# An antibody Fv against a cyanobacterial DUF2283 protein

The target is a DUF2283 domain-containing protein from Cyanobacteriota: MAVVEESLDYLKFVPLLQDLPKRPFLLLYDAEADVLYIDFHNPPISSDDTELTDDDVVIRYGENDEVVGLTVLHAGDRPLPKLA

The starting design is an antibody Fv with a heavy chain (HC) and a light chain (LC): VH: QVELVQSGAEVKKPGESLKISCKGSGYGKSVLYIGWVRQAPGKGLEWMGIIIVQKSVIRYSPSFQGQVTISADKSISTAYLQWSSLKASDTAMYYCARANLTGSLYYLDYWGQGTLVTVSS VL: DIALTQPASVSGSPGQSITISCTGTSSDIGGYSYVSWYQQHPGKAPKLMIYEDSKRPSGVSNRFSGSKSGNTASLTISGLQAEDEADYYCSSTGGSNFTGVFGGGTKLTVL

Predicted structure:
Amino acid sequence: MAVVEESLDYLKFVPLLQDLPKRPFLLLYDAEADVLYIDFHNPPISSDDTELTDDDVVIRYGENDEVVGLTVLHAGDRPLPKLA
Amino acid sequence: QVELVQSGAEVKKPGESLKISCKGSGYGKSVLYIGWVRQAPGKGLEWMGIIIVQKSVIRYSPSFQGQVTISADKSISTAYLQWSSLKASDTAMYYCARANLTGSLYYLDYWGQGTLVTVSS
Amino acid sequence: DIALTQPASVSGSPGQSITISCTGTSSDIGGYSYVSWYQQHPGKAPKLMIYEDSKRPSGVSNRFSGSKSGNTASLTISGLQAEDEADYYCSSTGGSNFTGVFGGGTKLTVL
Repeated sequence: MAVVEESLDYLKFVPLLQDLPKRPFLLLYDAEADVLYIDFHNPPISSDDTELTDDDVVIRYGENDEVVGLTVLHAGDRPLPKLA
Repeated sequence: QVELVQSGAEVKKPGESLKISCKGSGYGKSVLYIGWVRQAPGKGLEWMGIIIVQKSVIRYSPSFQGQVTISADKSISTAYLQWSSLKASDTAMYYCARANLTGSLYYLDYWGQGTLVTVSS
Repeated sequence: DIALTQPASVSGSPGQSITISCTGTSSDIGGYSYVSWYQQHPGKAPKLMIYEDSKRPSGVSNRFSGSKSGNTASLTISGLQAEDEADYYCSSTGGSNFTGVFGGGTKLTVL
């Protein structure tokens, strides 16, 4: 099994990018806990305020109410978006 | 200000079960992350696992996966650490601590007073 | 599993400065990670002294400072006082494994 073949699996993500806000982001997935971390800064910056949404997303706020990241709980249970 | 209050010391025999608690307050509406840390007598600190109290989402340290159960009751802001069958080697001080996360990286900024668990025959 | 390496003990005289090292690898200190430092007096719970490599929580004396270079983090305590005598632990949640780890601890003696 070649490392290249595993890397190409990330291409499954590409069609979803067109509708996203235009900014850099980092993705880290914890498969054991099924938690996806999305951070909008590299390195990540701290938050001192958080909000848990009804659909199991922790919104992490930094200074001036900037959303600095999202912690997505039960990430693997989420359906794929349908194409219009 | 965040405050964590742990249940009292326990003296147990091998093979018995035990559930100890950590009650949090002072975090307002924020998501409460509680980590558990073990300290065997005369030894250092060991990370055991972390739980998001509101949703019972759990991450265990590999060394403790399957050895203990971490759980929570969000209605009373309480996390739990539980053994089904204690061993003498489980004798230790057990701390809970509130975790703050920067991305996926965390630090433990408020600590409970500790629960001493003694397991001897 | 690779533990973070700290000296077992360090000592200093009142008013001096000391530094406690914490050495790991590129996967737990030198890469995508933040180091925190904890002080523990005998019989007491640990207390956070430094987070995110070099930040101090509110209420922690500016005599305590943290730094990181390569695979080594350092806690420096200036103007040593008798109350600084304690055990000190570094910790990292570094890497993509989402696993926390502590160093073995350093006993600081103030002579």

Numbering is sequential along each chain and follows no antibody scheme. Every structure and binding outcome described here is computed, not measured.

The Fv lies across several target strands and an adjoining loop. HC Val31 makes a backbone hydrogen bond to target Thr50 and rests on target Leu52 and Val58. CDR-H2 covers target Leu73 and forms salt bridges, from HC Lys55 to target Asp56 and from HC Arg59 to target Asp30 and Glu32. CDR-H3 meets target Tyr37 and the loop from Pro44 to Ser46, while LC Tyr32, Tyr34 and Phe98 spread over the surface around target Leu28 and Pro44. This design is the first reference, and any candidate that outranks the reference replaces it.

## 1. HC T102F

With T102F, predicted binding is essentially unaffected. In CDR-H3, threonine lies against target Pro44, Ile45 and Ser46, whereas phenylalanine leaves that loop and only grazes target Arg60. A new contact between LC Tyr34 and target Pro43 may offset the loss. The reference stands.

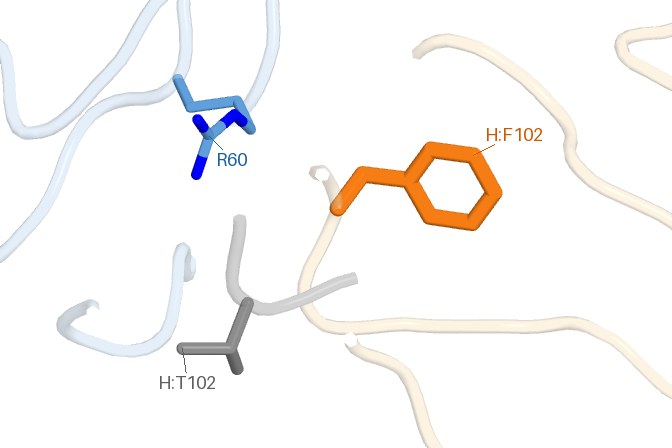
HC T102F near target Arg60, with the old binder laid onto the new pose, the old side chain gray, the new one orange and the target residue blue. Here and below, any dashes link polar atoms that lie close in one sampled model; some don't hold up in repeat predictions, and the text doesn't count them.

## 2. HC K55G

What K55G produces is practically unaltered binding in the model. Glycine gives up the CDR-H2 lysine's salt bridge to target Asp56 and most of its contact with target Leu52 and Leu73. The bridge apparently contributes little, as is common when charges must shed water to pair. Lysine stays.

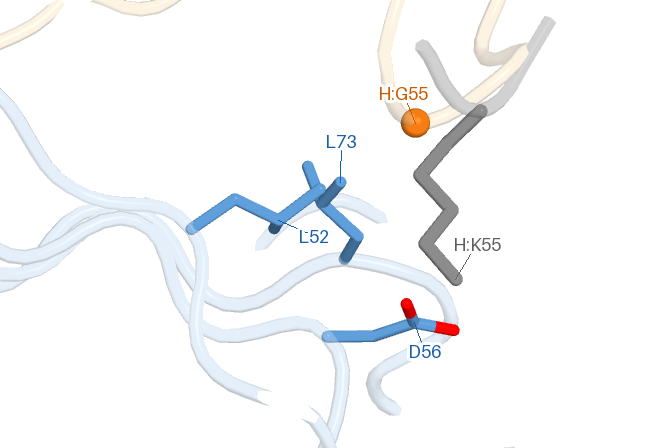
HC K55G with target Leu52, Asp56 and Leu73.

## 3. HC V31S

The V31S candidate shows reduced predicted binding. Valine anchors CDR-H1 on target Leu52 and Val58, a hydrophobic patch that small, polar serine probably covers poorly. The candidate has no reliable pose, so its contacts are unknown, and it is set aside.

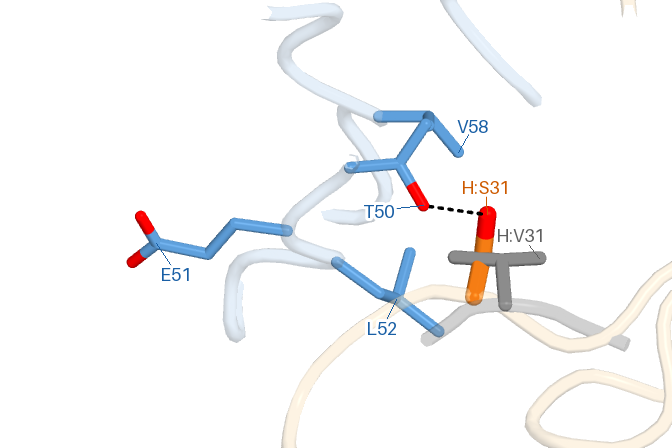
HC V31S with target Thr50, Glu51, Leu52 and Val58.

## 4. HC L101M

For L101M, computed binding improves relative to the reference. Both side chains merely brush target Tyr37 from CDR-H3. The gains lie elsewhere: LC Tyr34 settles against target Pro44, and LC Glu52 hydrogen-bonds to target Ser46. Unbranched, flexible methionine may let the neighbouring loops seat better. This candidate becomes the reference.

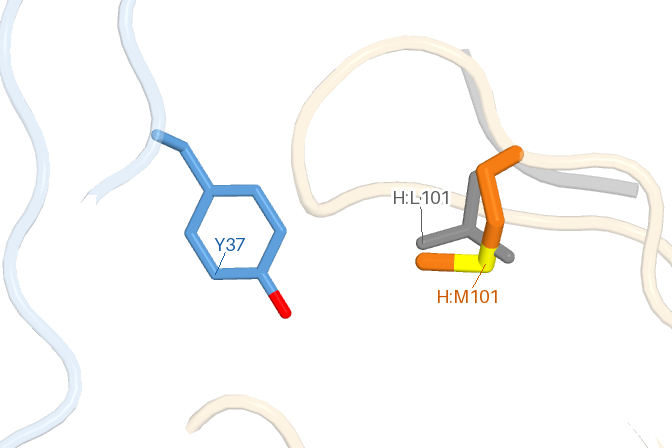
HC L101M with target Tyr37.

## 5. HC I58M

With I58M in place, modelled binding is about the same as for the reference. Either residue at this CDR-H2 position scarcely reaches target Ala33, so the exchange appears peripheral. Isoleucine is retained.

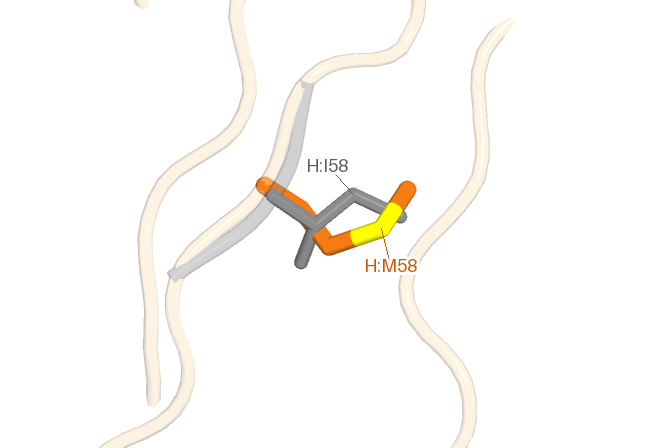
HC I58M, with no target residue close enough to be drawn.

## 6. HC Y107S

In the case of Y107S, binding is predicted to hold. The CDR-H3 tyrosine only skims target Ser46, and serine makes no persistent contact, suggesting that the ring adds little in this setting. The mutation is not carried forward.

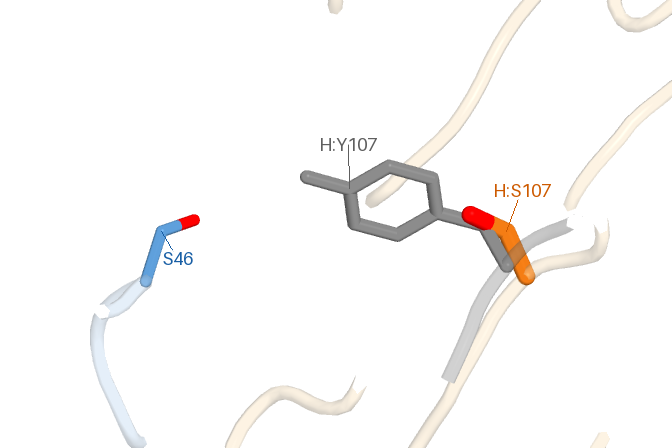
HC Y107S with target Ser46.

## 7. HC G103W

As for G103W, predicted binding suffers. The CDR-H3 glycine sits just within reach of target Tyr37, Asp39 and Arg60. Tryptophan does pack against that tyrosine, but it may crowd a partly charged site or restrict a backbone that needs glycine's freedom. Glycine remains.

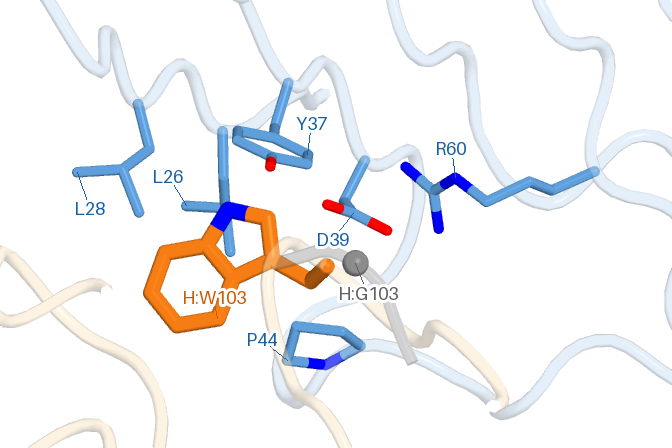
HC G103W with target Leu26, Leu28, Tyr37, Asp39, Pro44 and Arg60.

## 8. HC Y33P

What Y33P produces is far weaker predicted binding. The CDR-H1 tyrosine's light contacts with target Val58 and Thr71 hardly explain so large a loss, and the candidate yields no trustworthy pose. Proline removes both the aromatic ring and a backbone NH, and may disturb the loop's support. The reference is kept.

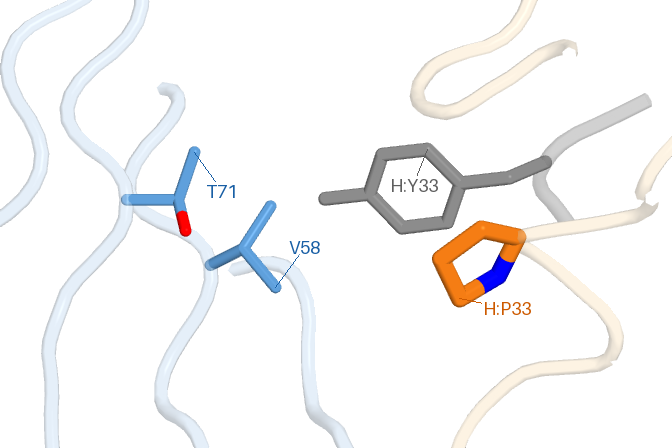
HC Y33P with target Val58 and Thr71.

## 9. HC K55N

The K55N candidate shows roughly unchanged binding in the model. Asparagine keeps contact with target Leu52, loses target Leu73 and replaces the salt bridge to target Asp56 with a hydrogen bond. Elsewhere, target Asp48 gains hydrogen bonds from HC Ser30 and Asn100 but nears the like-charged HC Asp109. Lysine stays, although its charge again seems dispensable.

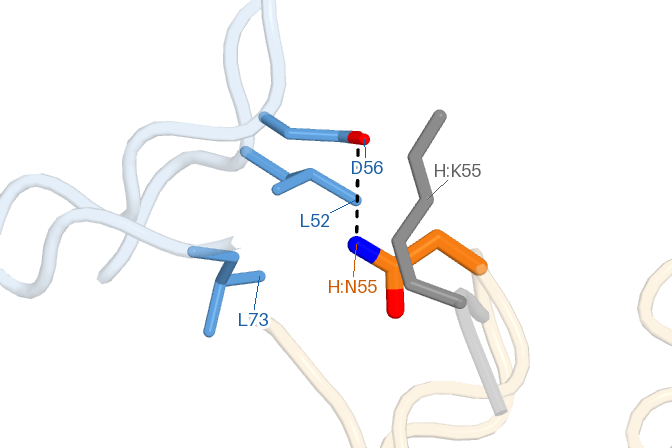
HC K55N with target Leu52, Asp56 and Leu73.

## 10. HC S104Y

For S104Y, computed binding deteriorates relative to the reference. Serine in CDR-H3 touches target Tyr37, and tyrosine reaches target Leu28 as well. However, LC Tyr32, Tyr34 and Phe98 lose their packing on target Leu28, Pro44 and Tyr37, respectively. The added ring seems to compete with the light chain, a cost that new polar contacts to target Asp48 do not repay. Serine is retained.

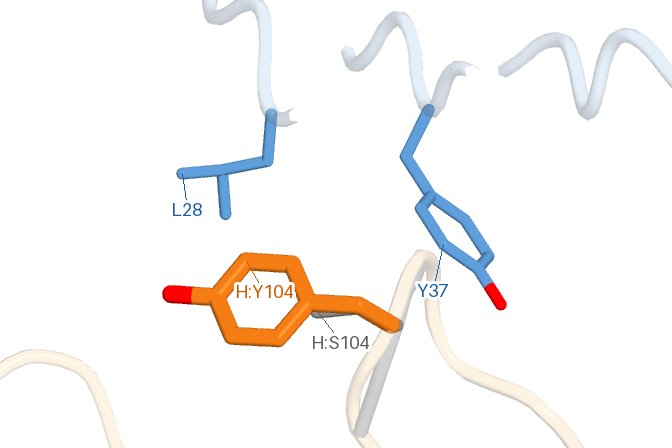
HC S104Y with target Leu28 and Tyr37.

## 11. HC T102A

With T102A in place, predicted binding is far stronger than for the reference. Alanine keeps threonine's contacts with target Pro44, Ile45 and Ser46. Target Asp48 gains a salt bridge from HC Arg98 and hydrogen bonds from HC Ser30 and Asn100.

Those bonds also appear with S104Y, so they are unlikely to be the whole explanation. Alanine plausibly sheds threonine's branch and hydroxyl while staying against the target loop, which phenylalanine does not do. This candidate, carrying L101M/T102A, becomes the reference.

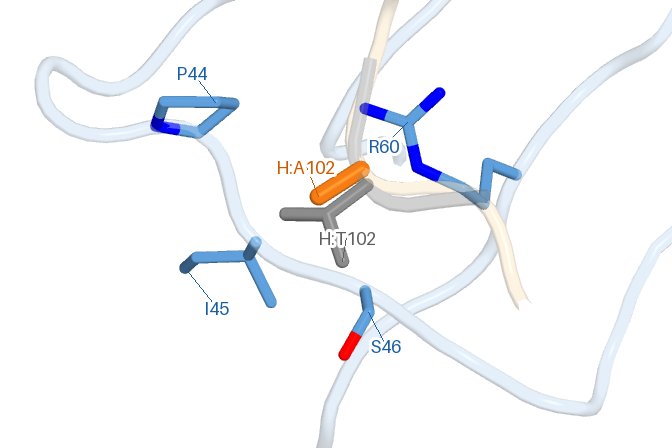
HC T102A with target Pro44, Ile45, Ser46 and Arg60.

## 12. HC N100V

In the case of N100V, binding is predicted to improve. Asparagine's hydrogen bond to target Asp48 gives way to valine packing on target Ser47 and Asp48, and HC Met101 gains a main-chain hydrogen bond with the backbone of target Ser47. Valine favors an extended backbone, which may promote this pairing enough to outweigh the contacts lost from HC Ala102 to target Ile45 and from HC Tyr107 to target Ser46. The mutation joins the reference.

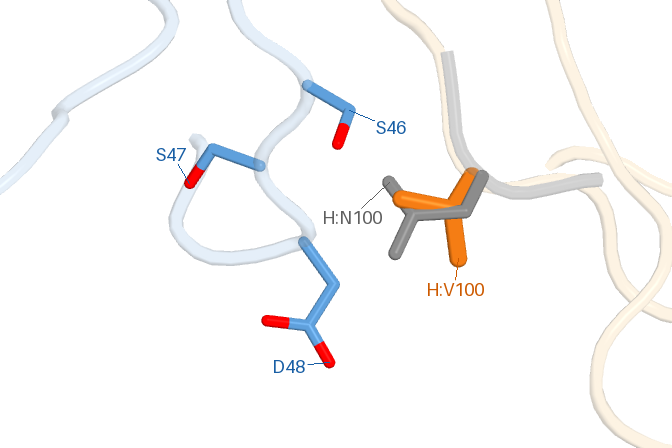
HC N100V with target Ser46, Ser47 and Asp48.

## 13. LC E52N

As for E52N, modelled binding is essentially unaffected. Glutamate and asparagine both hydrogen-bond from CDR-L2 to target Ser46, whose hydroxyl apparently needs no charged partner. Glutamate stays.

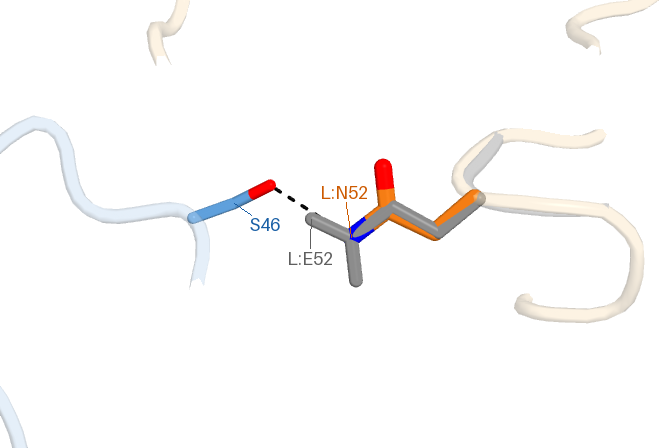
LC E52N with target Ser46.

## 14. HC V31W

What V31W produces is much weaker computed binding. Tryptophan keeps the backbone hydrogen bond to target Thr50 and still meets target Leu52 and Val58. Packing on that threonine disappears, however, as does the hydrogen bond from HC Ser30 to its backbone. Taken with V31S, this suggests a site that needs both hydrophobicity and modest size. Valine remains.

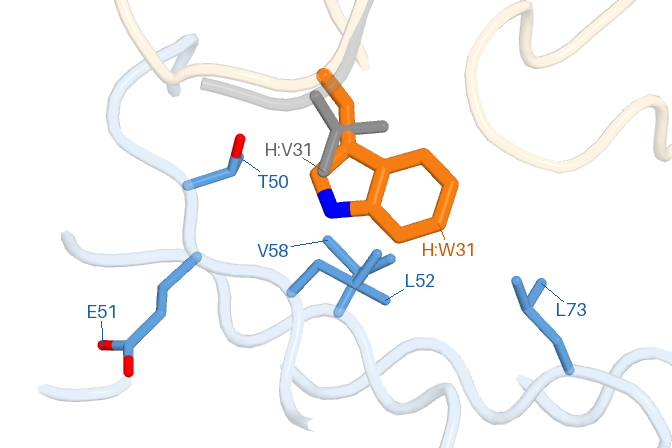
HC V31W with target Thr50, Glu51, Leu52, Val58 and Leu73.

## 15. HC V100L

The V100L candidate shows reduced predicted binding. Leucine keeps valine's contacts and extends to target Ser46, which HC Tyr107 also regains. The salt bridge from HC Arg98 to target Asp48 is lost, although that aspartate also escapes the nearby charge of HC Asp109. The longer side chain may shift CDR-H3 out of its best alignment. The reference stands.

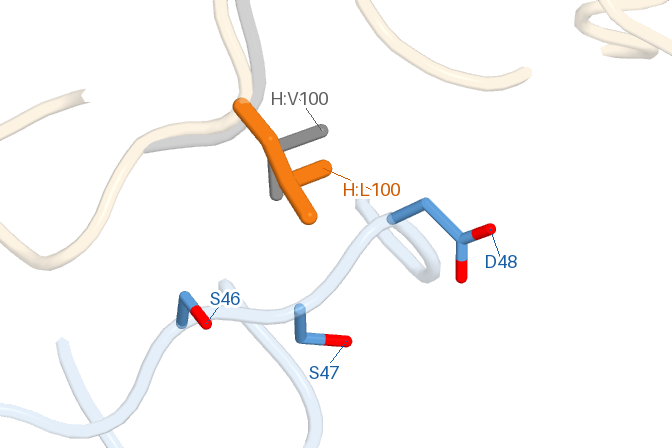
HC V100L with target Ser46, Ser47 and Asp48.

## 16. HC M101P

For M101P, modelled binding deteriorates relative to the reference. Proline preserves the main-chain pairing with target Ser47 but loses the backbone hydrogen bond to target Arg60, and HC Ile52 comes away from target Leu73. Its rigid ring probably prevents an adjustment that methionine allows. Methionine is kept.

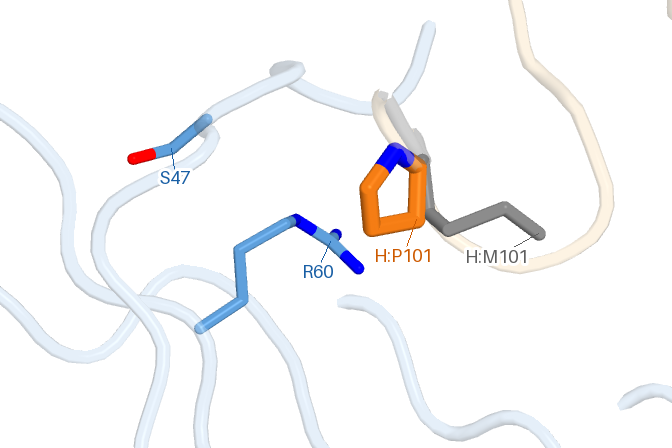
HC M101P with target Ser47 and Arg60.

## The resulting design and the target's preferences

The best design carries HC N100V/L101M/T102A. It is predicted to bind far better than the start, with a confidently modelled interface.

Its sequence is: VH: QVELVQSGAEVKKPGESLKISCKGSGYGKSVLYIGWVRQAPGKGLEWMGIIIVQKSVIRYSPSFQGQVTISADKSISTAYLQWSSLKASDTAMYYCARAVMAGSLYYLDYWGQGTLVTVSS VL: DIALTQPASVSGSPGQSITISCTGTSSDIGGYSYVSWYQQHPGKAPKLMIYEDSKRPSGVSNRFSGSKSGNTASLTISGLQAEDEADYYCSSTGGSNFTGVFGGGTKLTVL

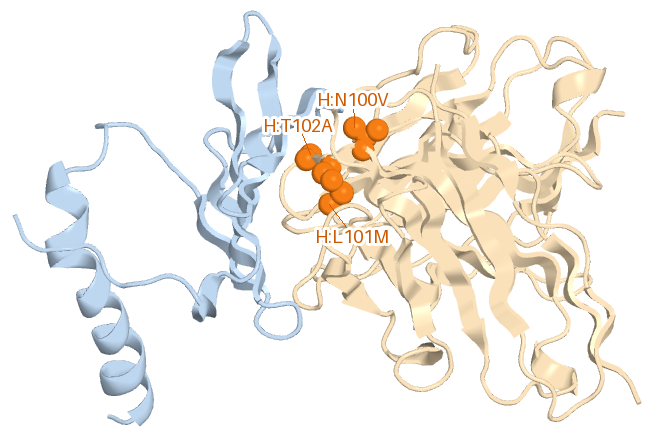
The whole final complex, with the target pale blue, the binder pale orange and the side chains that differ from the start as orange spheres.

The predictions favor a CDR-H3 that fits closely along the target loop from Pro44 to Asp48. That means compact, branched valine at HC 100, flexible methionine at HC 101 and small alanine at HC 102, with HC Arg98 pairing with target Asp48. They also favor a modest hydrophobic residue at HC 31 for target Leu52 and Val58. The light-chain aromatics, the CDR-H2 cover over target Leu73 and the HC Arg59 salt bridges complete the interface, although most of these residues are not varied.

HC 55, 58 and 107 and LC 52 tolerate the substitutions tried, without predicted gain. The predictions disfavor large aromatics at HC 31, 103 and 104, serine at HC 31, leucine at HC 100, and proline at HC 33 or 101. Against this target, added bulk can win a local contact while lowering predicted binding, and side chains that let the backbones meet appear to serve better.